Student: A phenylalanine on a helix of the target, with several binder side chains gathered around it, is the most distinctive residue of this site. The target is an acetyltransferase from Liquorilactobacillus satsumensis: MTTQDYQQAYALWESVPGMHLSSLDNSFAGIARVIAANPTLCLVAVAQGEVVATALGATDGRKGYLYHVAVAKKQRGQGLAKTLVHTITARLKHRKINKLGLFVVADNQAGQEFWVHQGFKERADIKYLDLDL

The starting design is a 93-residue minibinder: PIRISYGGGDSPDALLAAFARFYLSRMERFRGDAERLREIRARFSVELADGMRRPARRGSPAARRVYRLLERHIDAPDPGILEELRRAVRAVQ

Structure prediction before any mutation:
């Protein structure tokens, strides 16, 4: 993904139920910083000049993270999300990153089941805390 | 067929052109909804100042023109300025 894909990626993210895009992390500048820091980990799938899937991979050198995994409704069921995530995983492994984490909203049961099927495990031994800066 | 794509670094010009295309797409999407467009422009005013000033300074004269046209249209929306902005974005590309 480059910033040239942002307009179409944003339209895709808006189409996903429960996607909250109002935070500054999801702003153009916020996503541009993620792409700039992670140039080989932020992926789009393109069909006939259109962005039909995204997956944003990131790392701080210690762990990997996934954001904005989304697939256009007409393209679902073809393994696109799995393909993008597998590509990110392979690149993170090449960089000696041994763990990949993500967040899924609590009321998104289908998303939780998808990630468990992909081999992700819920962490009951930690709490997530954040601070507005 | 479906192709997987990823990028390298963005130039200041490419970054500013992409930001302007996003702005133009939001103006088109909500055409006729004056209140929502006002809210969108207020958000873009903040993002322009916080995130695009440095790219504009480091960019070409064409990129700086895109920045100024964005600033003008956000402050005082006008169909003529919007059309100038479309042309200016194409000139950066």
């Amino acid at each position: 993904m480059t910033t040239q894909d942002y307009q179409q990626a944003y339209a895709l993210w808006e189409s996903v139920p429960g996607m909250h895009l109002s935070s500054l992390d999801n702003s153009f500048a916020g996503i541009a910083r993620v792409i700039a820091a992670n140039p080989t980990l932020c992926l789009v799938a393109v069909a006939q000049g259109e962005v039909v899937a995204t997956a944003l991979g990131a790392t701080d050198g210690r762990k990997g993270y996934l954001y904005h995994v989304a697939v256009a409704k007409k393209q679902r069921g073809q393994g696109l999300a799995k393909t993008l995530v597998h590509t990110i995983t392979a690149r993170l492994k090449h960089r000696k990153i041994n763990k990949l984490g993500l967040f899924v909203v609590a009321d998104n049961q289908a998303g939780q089941e998808f990630w468990v099927h992909q081999g992700f495990k819920e962490r009951a031994d930690i709490k997530y805390l954040d601070l507005d800066l | 067929p479906i192709r997987i794509s990823y990028g390298g670094g963005d130039s200041p010009d490419a970054l500013l052109a992409a930001f302007a295309r996003f702005y133009l797409s939001r103006m088109e999407r909500f055409r006729g909804d004056a209140e929502r467009l006002r809210e969108i422009r207020a958000r873009f005013s903040v993002e322009l100042a916080d995130g695009m000033r440095r790219p504009a300074r480091r960019g070409s004269p064409a990129a700086r023109r895109v920045y100024r046209l964005l600033e003008r249209h956000i402050d005082a929306p006008d169909p003529g300025i919007l059309e100038e902005l479309r042309r200016a974005v194409r000139a950066v590309q």

How do they meet?

Tutor: That residue is the target's Phe28, touched by binder Leu15, Ala18, Phe19 and Met52. The binder's first helix also lies against target Tyr6, Gln7 and Tyr10, while its opening strand pairs with target Val44 and Val46. Every structure and binding outcome here is computed, not measured.

Student: In the first round, is binding impaired by the binder mutations S5I and R26M?

Tutor: Yes, it is predicted to be impaired. Ile5 keeps serine's backbone hydrogen bonds and adds contact with target Val46. Uncharged Met26, however, loses arginine's salt bridge to target Glu14 and only grazes Tyr10. That loss is the likelier cause, though the mutations come together.

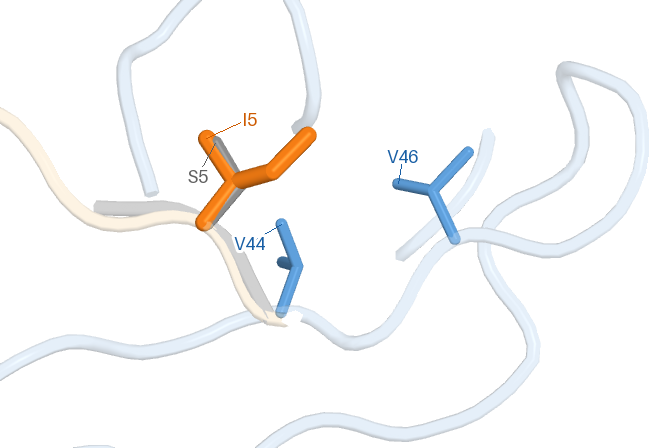
S5I beside target Val44 and Val46, with the old side chain gray, the new one orange and target residues blue. These views use one predicted model apiece and draw its polar contacts as dashes; the discussion ignores those that don't recur across predictions.

Student: Is the G7V and F22M variant a tighter or a looser binder than the current lead, our starting design?

Tutor: Far looser in the prediction, with no reliable placement on the target. Binder Phe22 had rested against target Tyr6, Gln7 and Tyr10, while Gly7 skimmed Pro39 and Thr40. Losing the ring or crowding the loop could each be responsible.

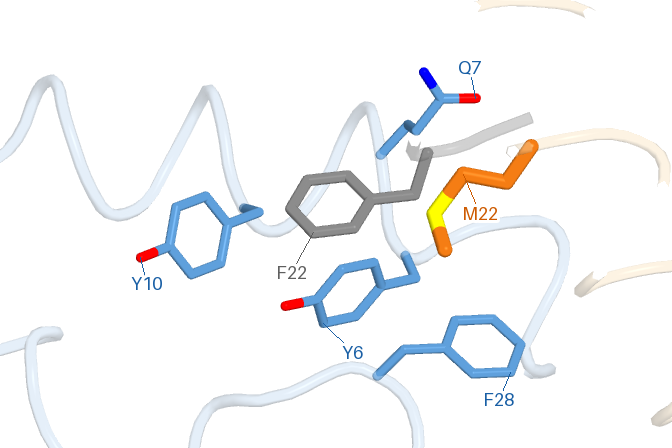
F22M with target Tyr6, Gln7, Tyr10 and Phe28.

Student: Would Y6F with R26E bind less well?

Tutor: Yes, less well is the expectation. Binder Phe6 keeps tyrosine's contacts with target Thr40, Leu43 and Arg91. Glu26 finds no lasting partner, and an acid is a poor match for target Glu14, which suggests position 26 is the trouble.

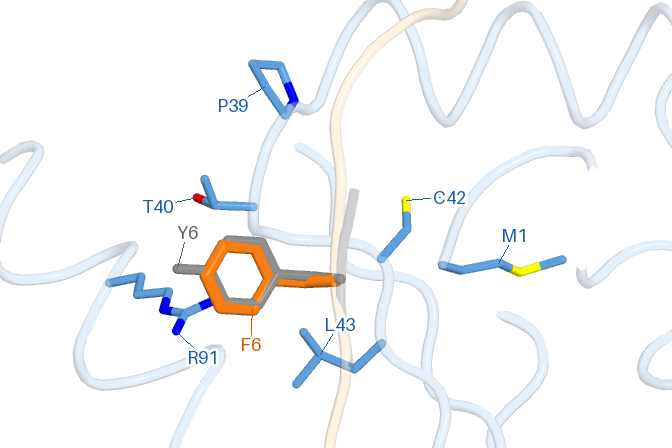
Y6F with target Pro39, Thr40, Leu43 and Arg91.

Student: Is it true that Y6L alone would leave binding unaffected?

Tutor: No, predicted binding drops sharply. Leucine in this binder loop only brushes target Met1 and Thr40, giving up Leu43 and Arg91. It seems too short to span the patch that the ring covers.

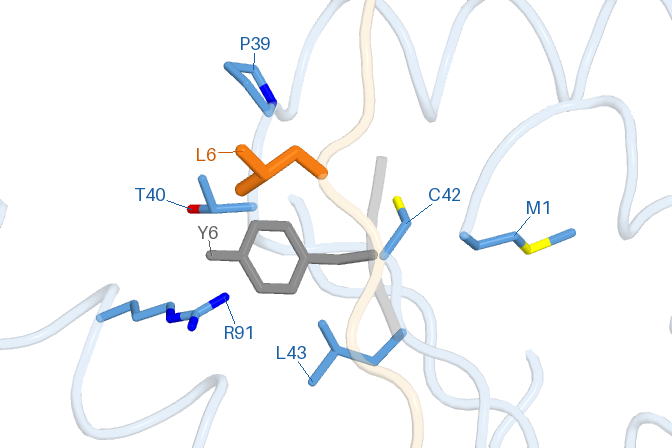
Y6L with target Met1, Thr40, Leu43 and Arg91.

Student: Does Y6K make the association less stable?

Tutor: Yes, less stable in the model. Lysine reaches target Arg91, perhaps why it suffers less than leucine, but it brings like charges together and loses Thr40 and Leu43.

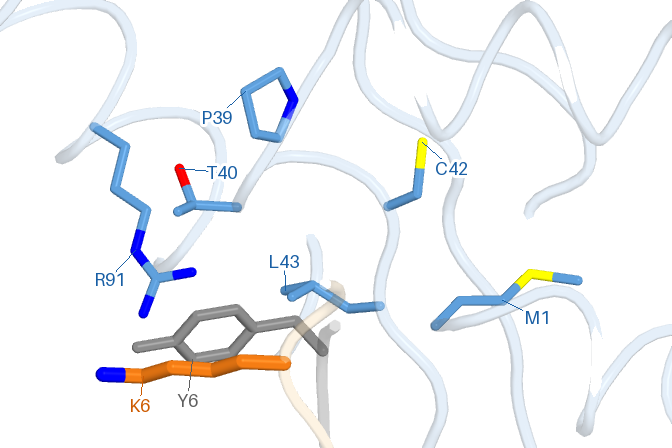
Y6K with target Thr40, Leu43 and Arg91.

Student: Is binding impaired by F19Y with R26K?

Tutor: Yes, severely according to the prediction, and no trustworthy complex emerges. Tyrosine adds a hydroxyl where binder Phe19 met target Phe28, and lysine keeps the charge facing Glu14 with less reach. Both look conservative, and the contacts cannot tell us which is at fault.

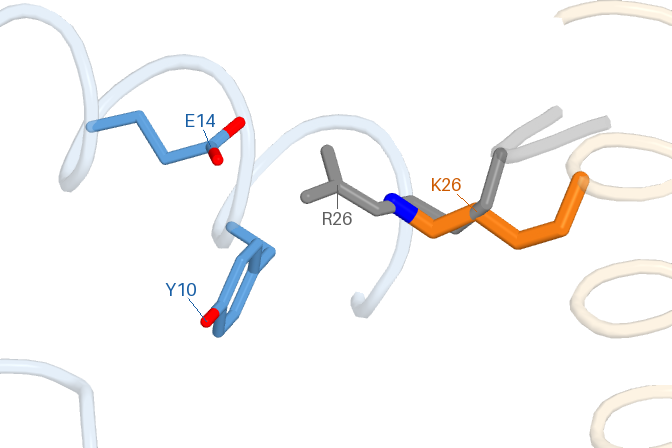
R26K with target Tyr10 and Glu14.

Student: Is F22L on its own tighter or looser than the current lead?

Tutor: Looser, as modelled. Binder Leu22 still meets target Tyr6 and Gln7, and touches Phe28, but lets go of Tyr10. Binder Arg26 also loses Tyr10 and its salt bridge to Glu14, so the ring may help seat this whole stretch of helix.

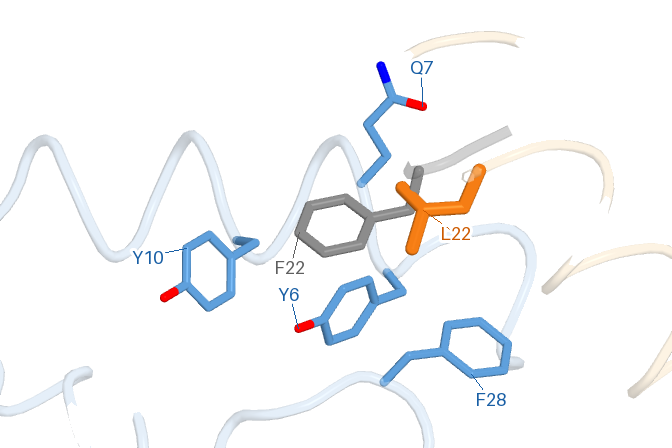
F22L with target Tyr6, Gln7, Tyr10 and Phe28.

Student: Would the G51D variant bind less well?

Tutor: No, it is predicted to bind better, and becomes the current lead. Gly51, in the binder's second helix, had no steady partner. Aspartate rests against target Ala29 and forms a salt bridge with Arg33, while binder Glu47 gains contact with Phe28 and Ala29. The acid apparently takes advantage of an unused positive charge.

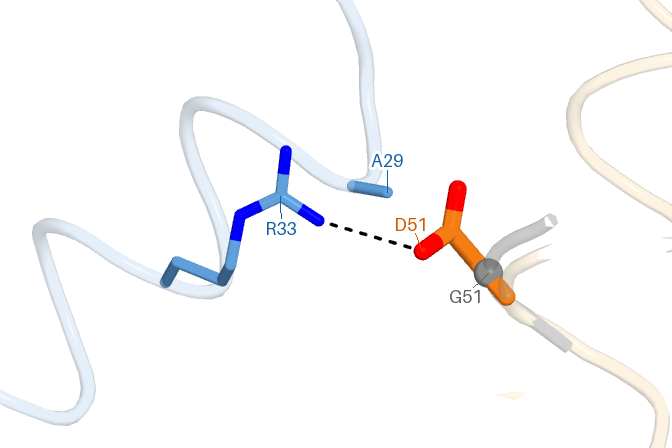
G51D with target Ala29 and Arg33.

Student: Is it true that S5L with F19V would leave binding unaffected?

Tutor: Yes, the computed binding is essentially unaffected, so the current lead stays. Leu5 preserves the strand pairing and adds contact with target Val46, and Val19 still touches Phe28. In this combination, at least, binder position 19 manages without a ring.

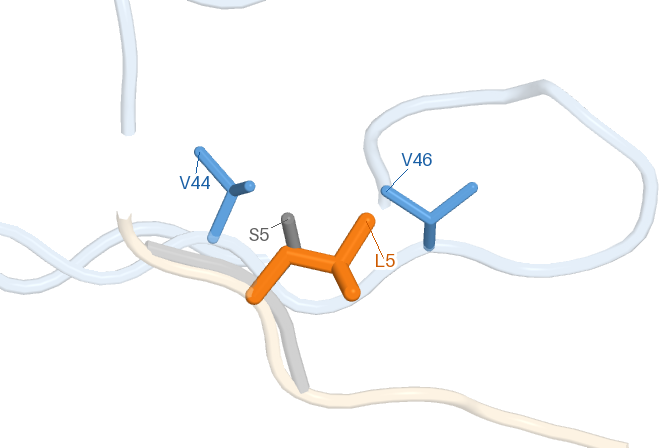
S5L with target Val44 and Val46.

Student: Do I4F and E47Q make the association less stable?

Tutor: Yes, much less stable in the model. Binder Ile4 had lain against target Leu84, whereas the bulkier Phe4 makes no lasting contact. Gln47 loses glutamate's hydrogen bonds to the backbone of target Phe28 and Ala29, where a negative charge may be the better acceptor. Binder Asp51 loses its bridge to Arg33 too. Either mutation could be to blame.

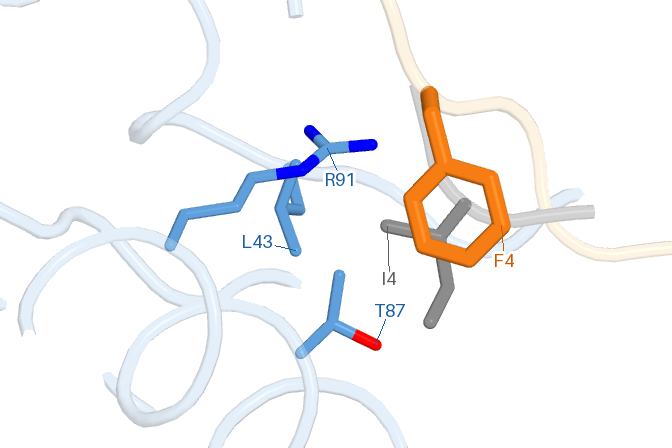
I4F with target Leu43, Thr87 and Arg91, the old binder overlaid on the new pose.

Student: Is binding impaired by I4L with F22I?

Tutor: Yes, predicted binding is greatly impaired, and the binder's position is too uncertain to read contacts from. Leucine reshapes the side chain facing target Leu84, and isoleucine removes the ring facing Tyr10. The latter fits the F22L result, but position 4 may contribute.

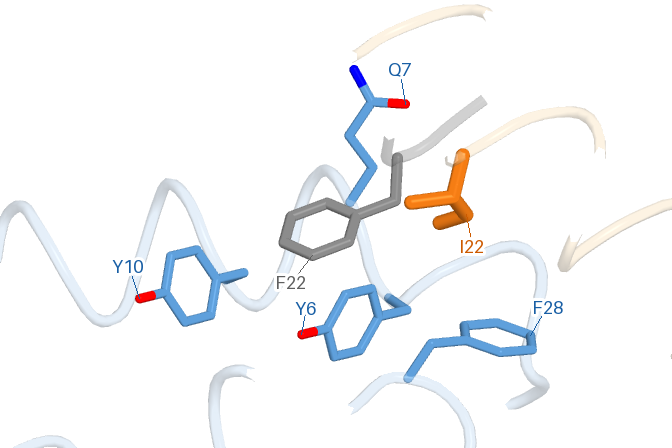
F22I with target Tyr6, Gln7, Tyr10 and Phe28.

Student: Is the D10E variant tighter or looser?

Tutor: Neither; its predicted affinity about matches the current lead, which we keep. Like aspartate, glutamate in this binder loop hydrogen-bonds to the side chain and backbone of target Thr3. Its extra length reaches Thr2 without evident benefit.

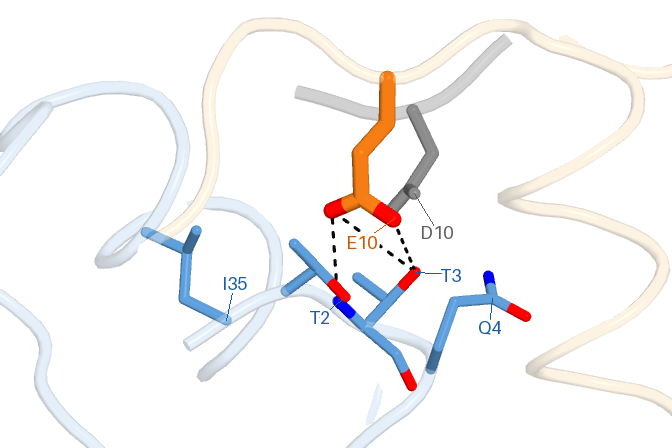
D10E with target Thr2, Thr3, Gln4 and Ile35.

Student: Would P1H with I2F bind less well?

Tutor: No, about as well by computation, and neither is kept. His1, like proline, only skims target Val46 and Ala47, while Phe2 takes over isoleucine's contact with Leu80. This end of the binder seems forgiving.

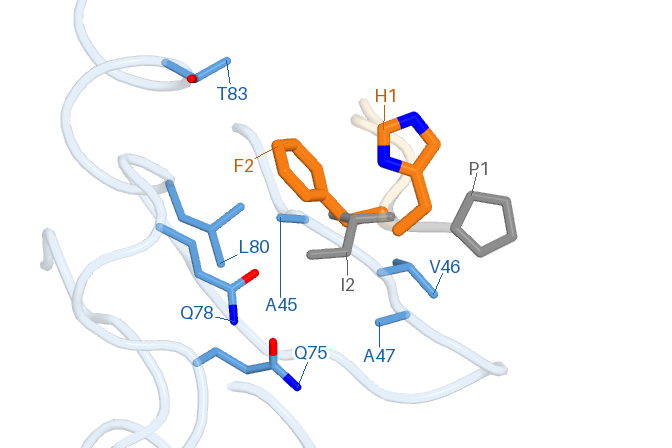
P1H and I2F with target Val46, Ala47 and Leu80.

Student: Is it true that S5Y with F22Q would leave binding unaffected?

Tutor: No, binding is expected to fall steeply. Tyr5 gains a hydrogen bond to target Asp5 and lies against Val44 and Val46, though it loses the backbone bond to Met1. Polar Gln22 retains only target Tyr6, and binder Arg26 again loses Tyr10 and Glu14. The resemblance to F22L points toward the missing ring, without isolating it.

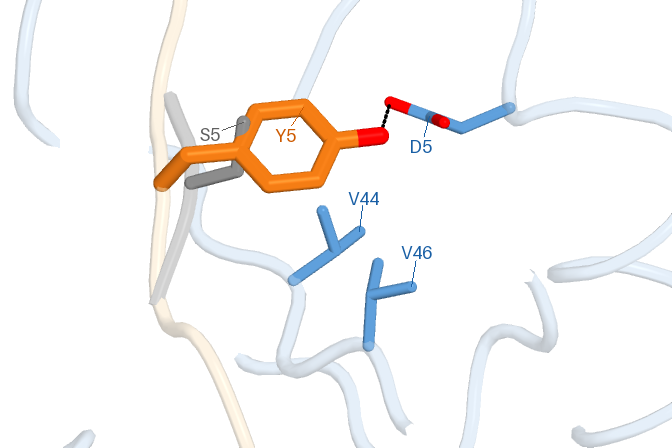
S5Y with target Asp5, Val44 and Val46.

Student: Do S5R and Y6E make the association less stable?

Tutor: No, the modelled association becomes more stable, and this is now the current lead. Binder Arg5 keeps the backbone pairing with target Val44 and adds a salt bridge to Asp5. Binder Glu6 gives up Leu43 but keeps Thr40, bonds to the backbone of Met1 and forms a salt bridge with Arg91, where lysine had offered a like charge. Charge matching plausibly explains the gain, though neither mutation can take sole credit.

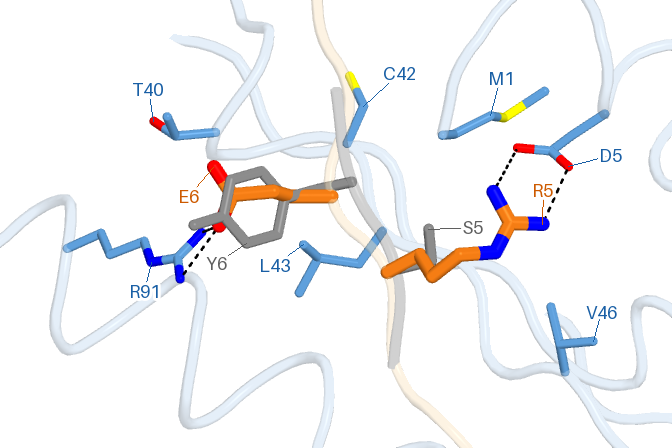
S5R and Y6E with target Met1, Asp5, Thr40, Leu43 and Arg91.

Student: Is binding impaired by A14S with L15I?

Tutor: Not at all; it is predicted to be enhanced, and both join the current lead. In the binder's first helix, Ser14 keeps alanine's backbone hydrogen bond to target Gln4. Ile15 holds Phe28 but releases Thr3, and binder Asp10 gains contact with Thr2. These small shifts do not clearly explain the improvement.

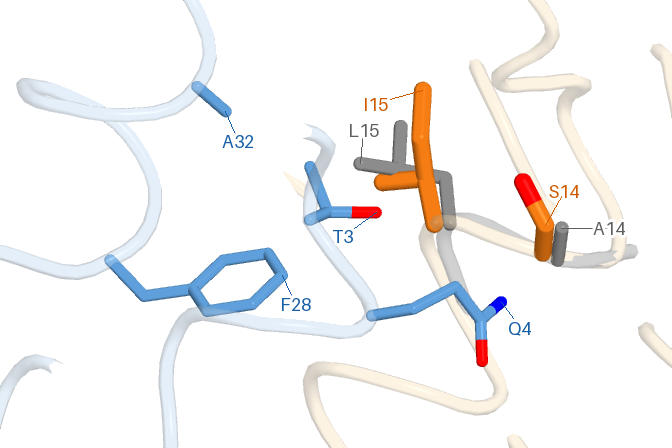
A14S and L15I with target Thr3, Gln4, Phe28 and Ala32.

Student: Is the G7N and F22W variant tighter or looser?

Tutor: Neither; computed affinity is about level, so the current lead stands. Gly7 had a backbone bond to target Pro39, whereas Asn7 bonds to the backbone of Ile35, Asn38, Thr40, Leu41 and Cys42. Trp22 keeps target Tyr6, Gln7 and Tyr10 and adds Phe28. Yet binder Arg26 loses its bridge to Glu14, and Glu47 its bond to Phe28, so gains and losses may cancel.

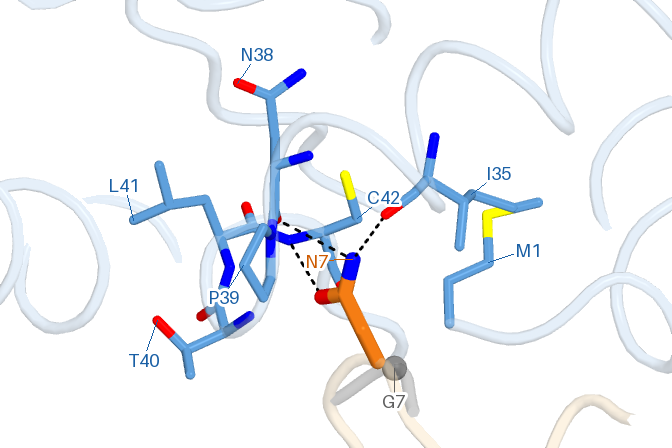
G7N with target Ile35, Asn38, Pro39, Thr40, Leu41 and Cys42.

Student: Which design comes out best overall?

Tutor: The one carrying G51D, S5R, Y6E, A14S and L15I, which has a confidently modelled interface and is predicted to bind far better than the start: PIRIREGGGDSPDSILAAFARFYLSRMERFRGDAERLREIRARFSVELADDMRRPARRGSPAARRVYRLLERHIDAPDPGILEELRRAVRAVQ

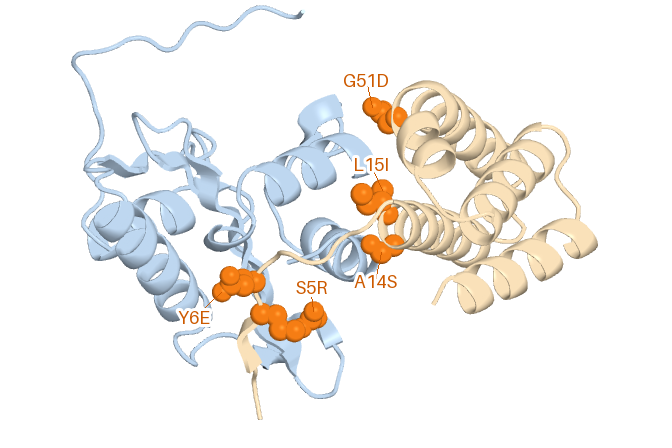
The final complex, with the target pale blue, the binder pale orange and side chains that differ from the start as orange spheres.

Student: What does this target want from a binder, then?

Tutor: The predictions favor a strand paired with target Val44 and Val46, with hydrophobic binder residues at positions 2 and 4 against Leu80 and Leu84. They favor nonpolar side chains at binder positions 15, 18, 19 and 52 around target Phe28, and an aromatic ring at 22 against target Tyr6, Gln7 and Tyr10.

Around those contacts, they favor complementary charges: binder Arg5 for target Asp5, Glu6 for Arg91, Arg26 for Glu14, and Asp51 for Arg33. Either acid at binder position 10 serves target Thr3, and binder Glu47 holds the backbone of target Phe28 and Ala29. Ser14 with Ile15 is preferred as a pair, for unclear reasons.

The clearest things to avoid are leucine or lysine at binder position 6 and a nonaromatic residue at 22. Replacing binder Ile4, Arg26 or Glu47 also looks risky, although those changes only appear alongside others. Extra contacts alone are no guide, since several variants gain them without any predicted improvement.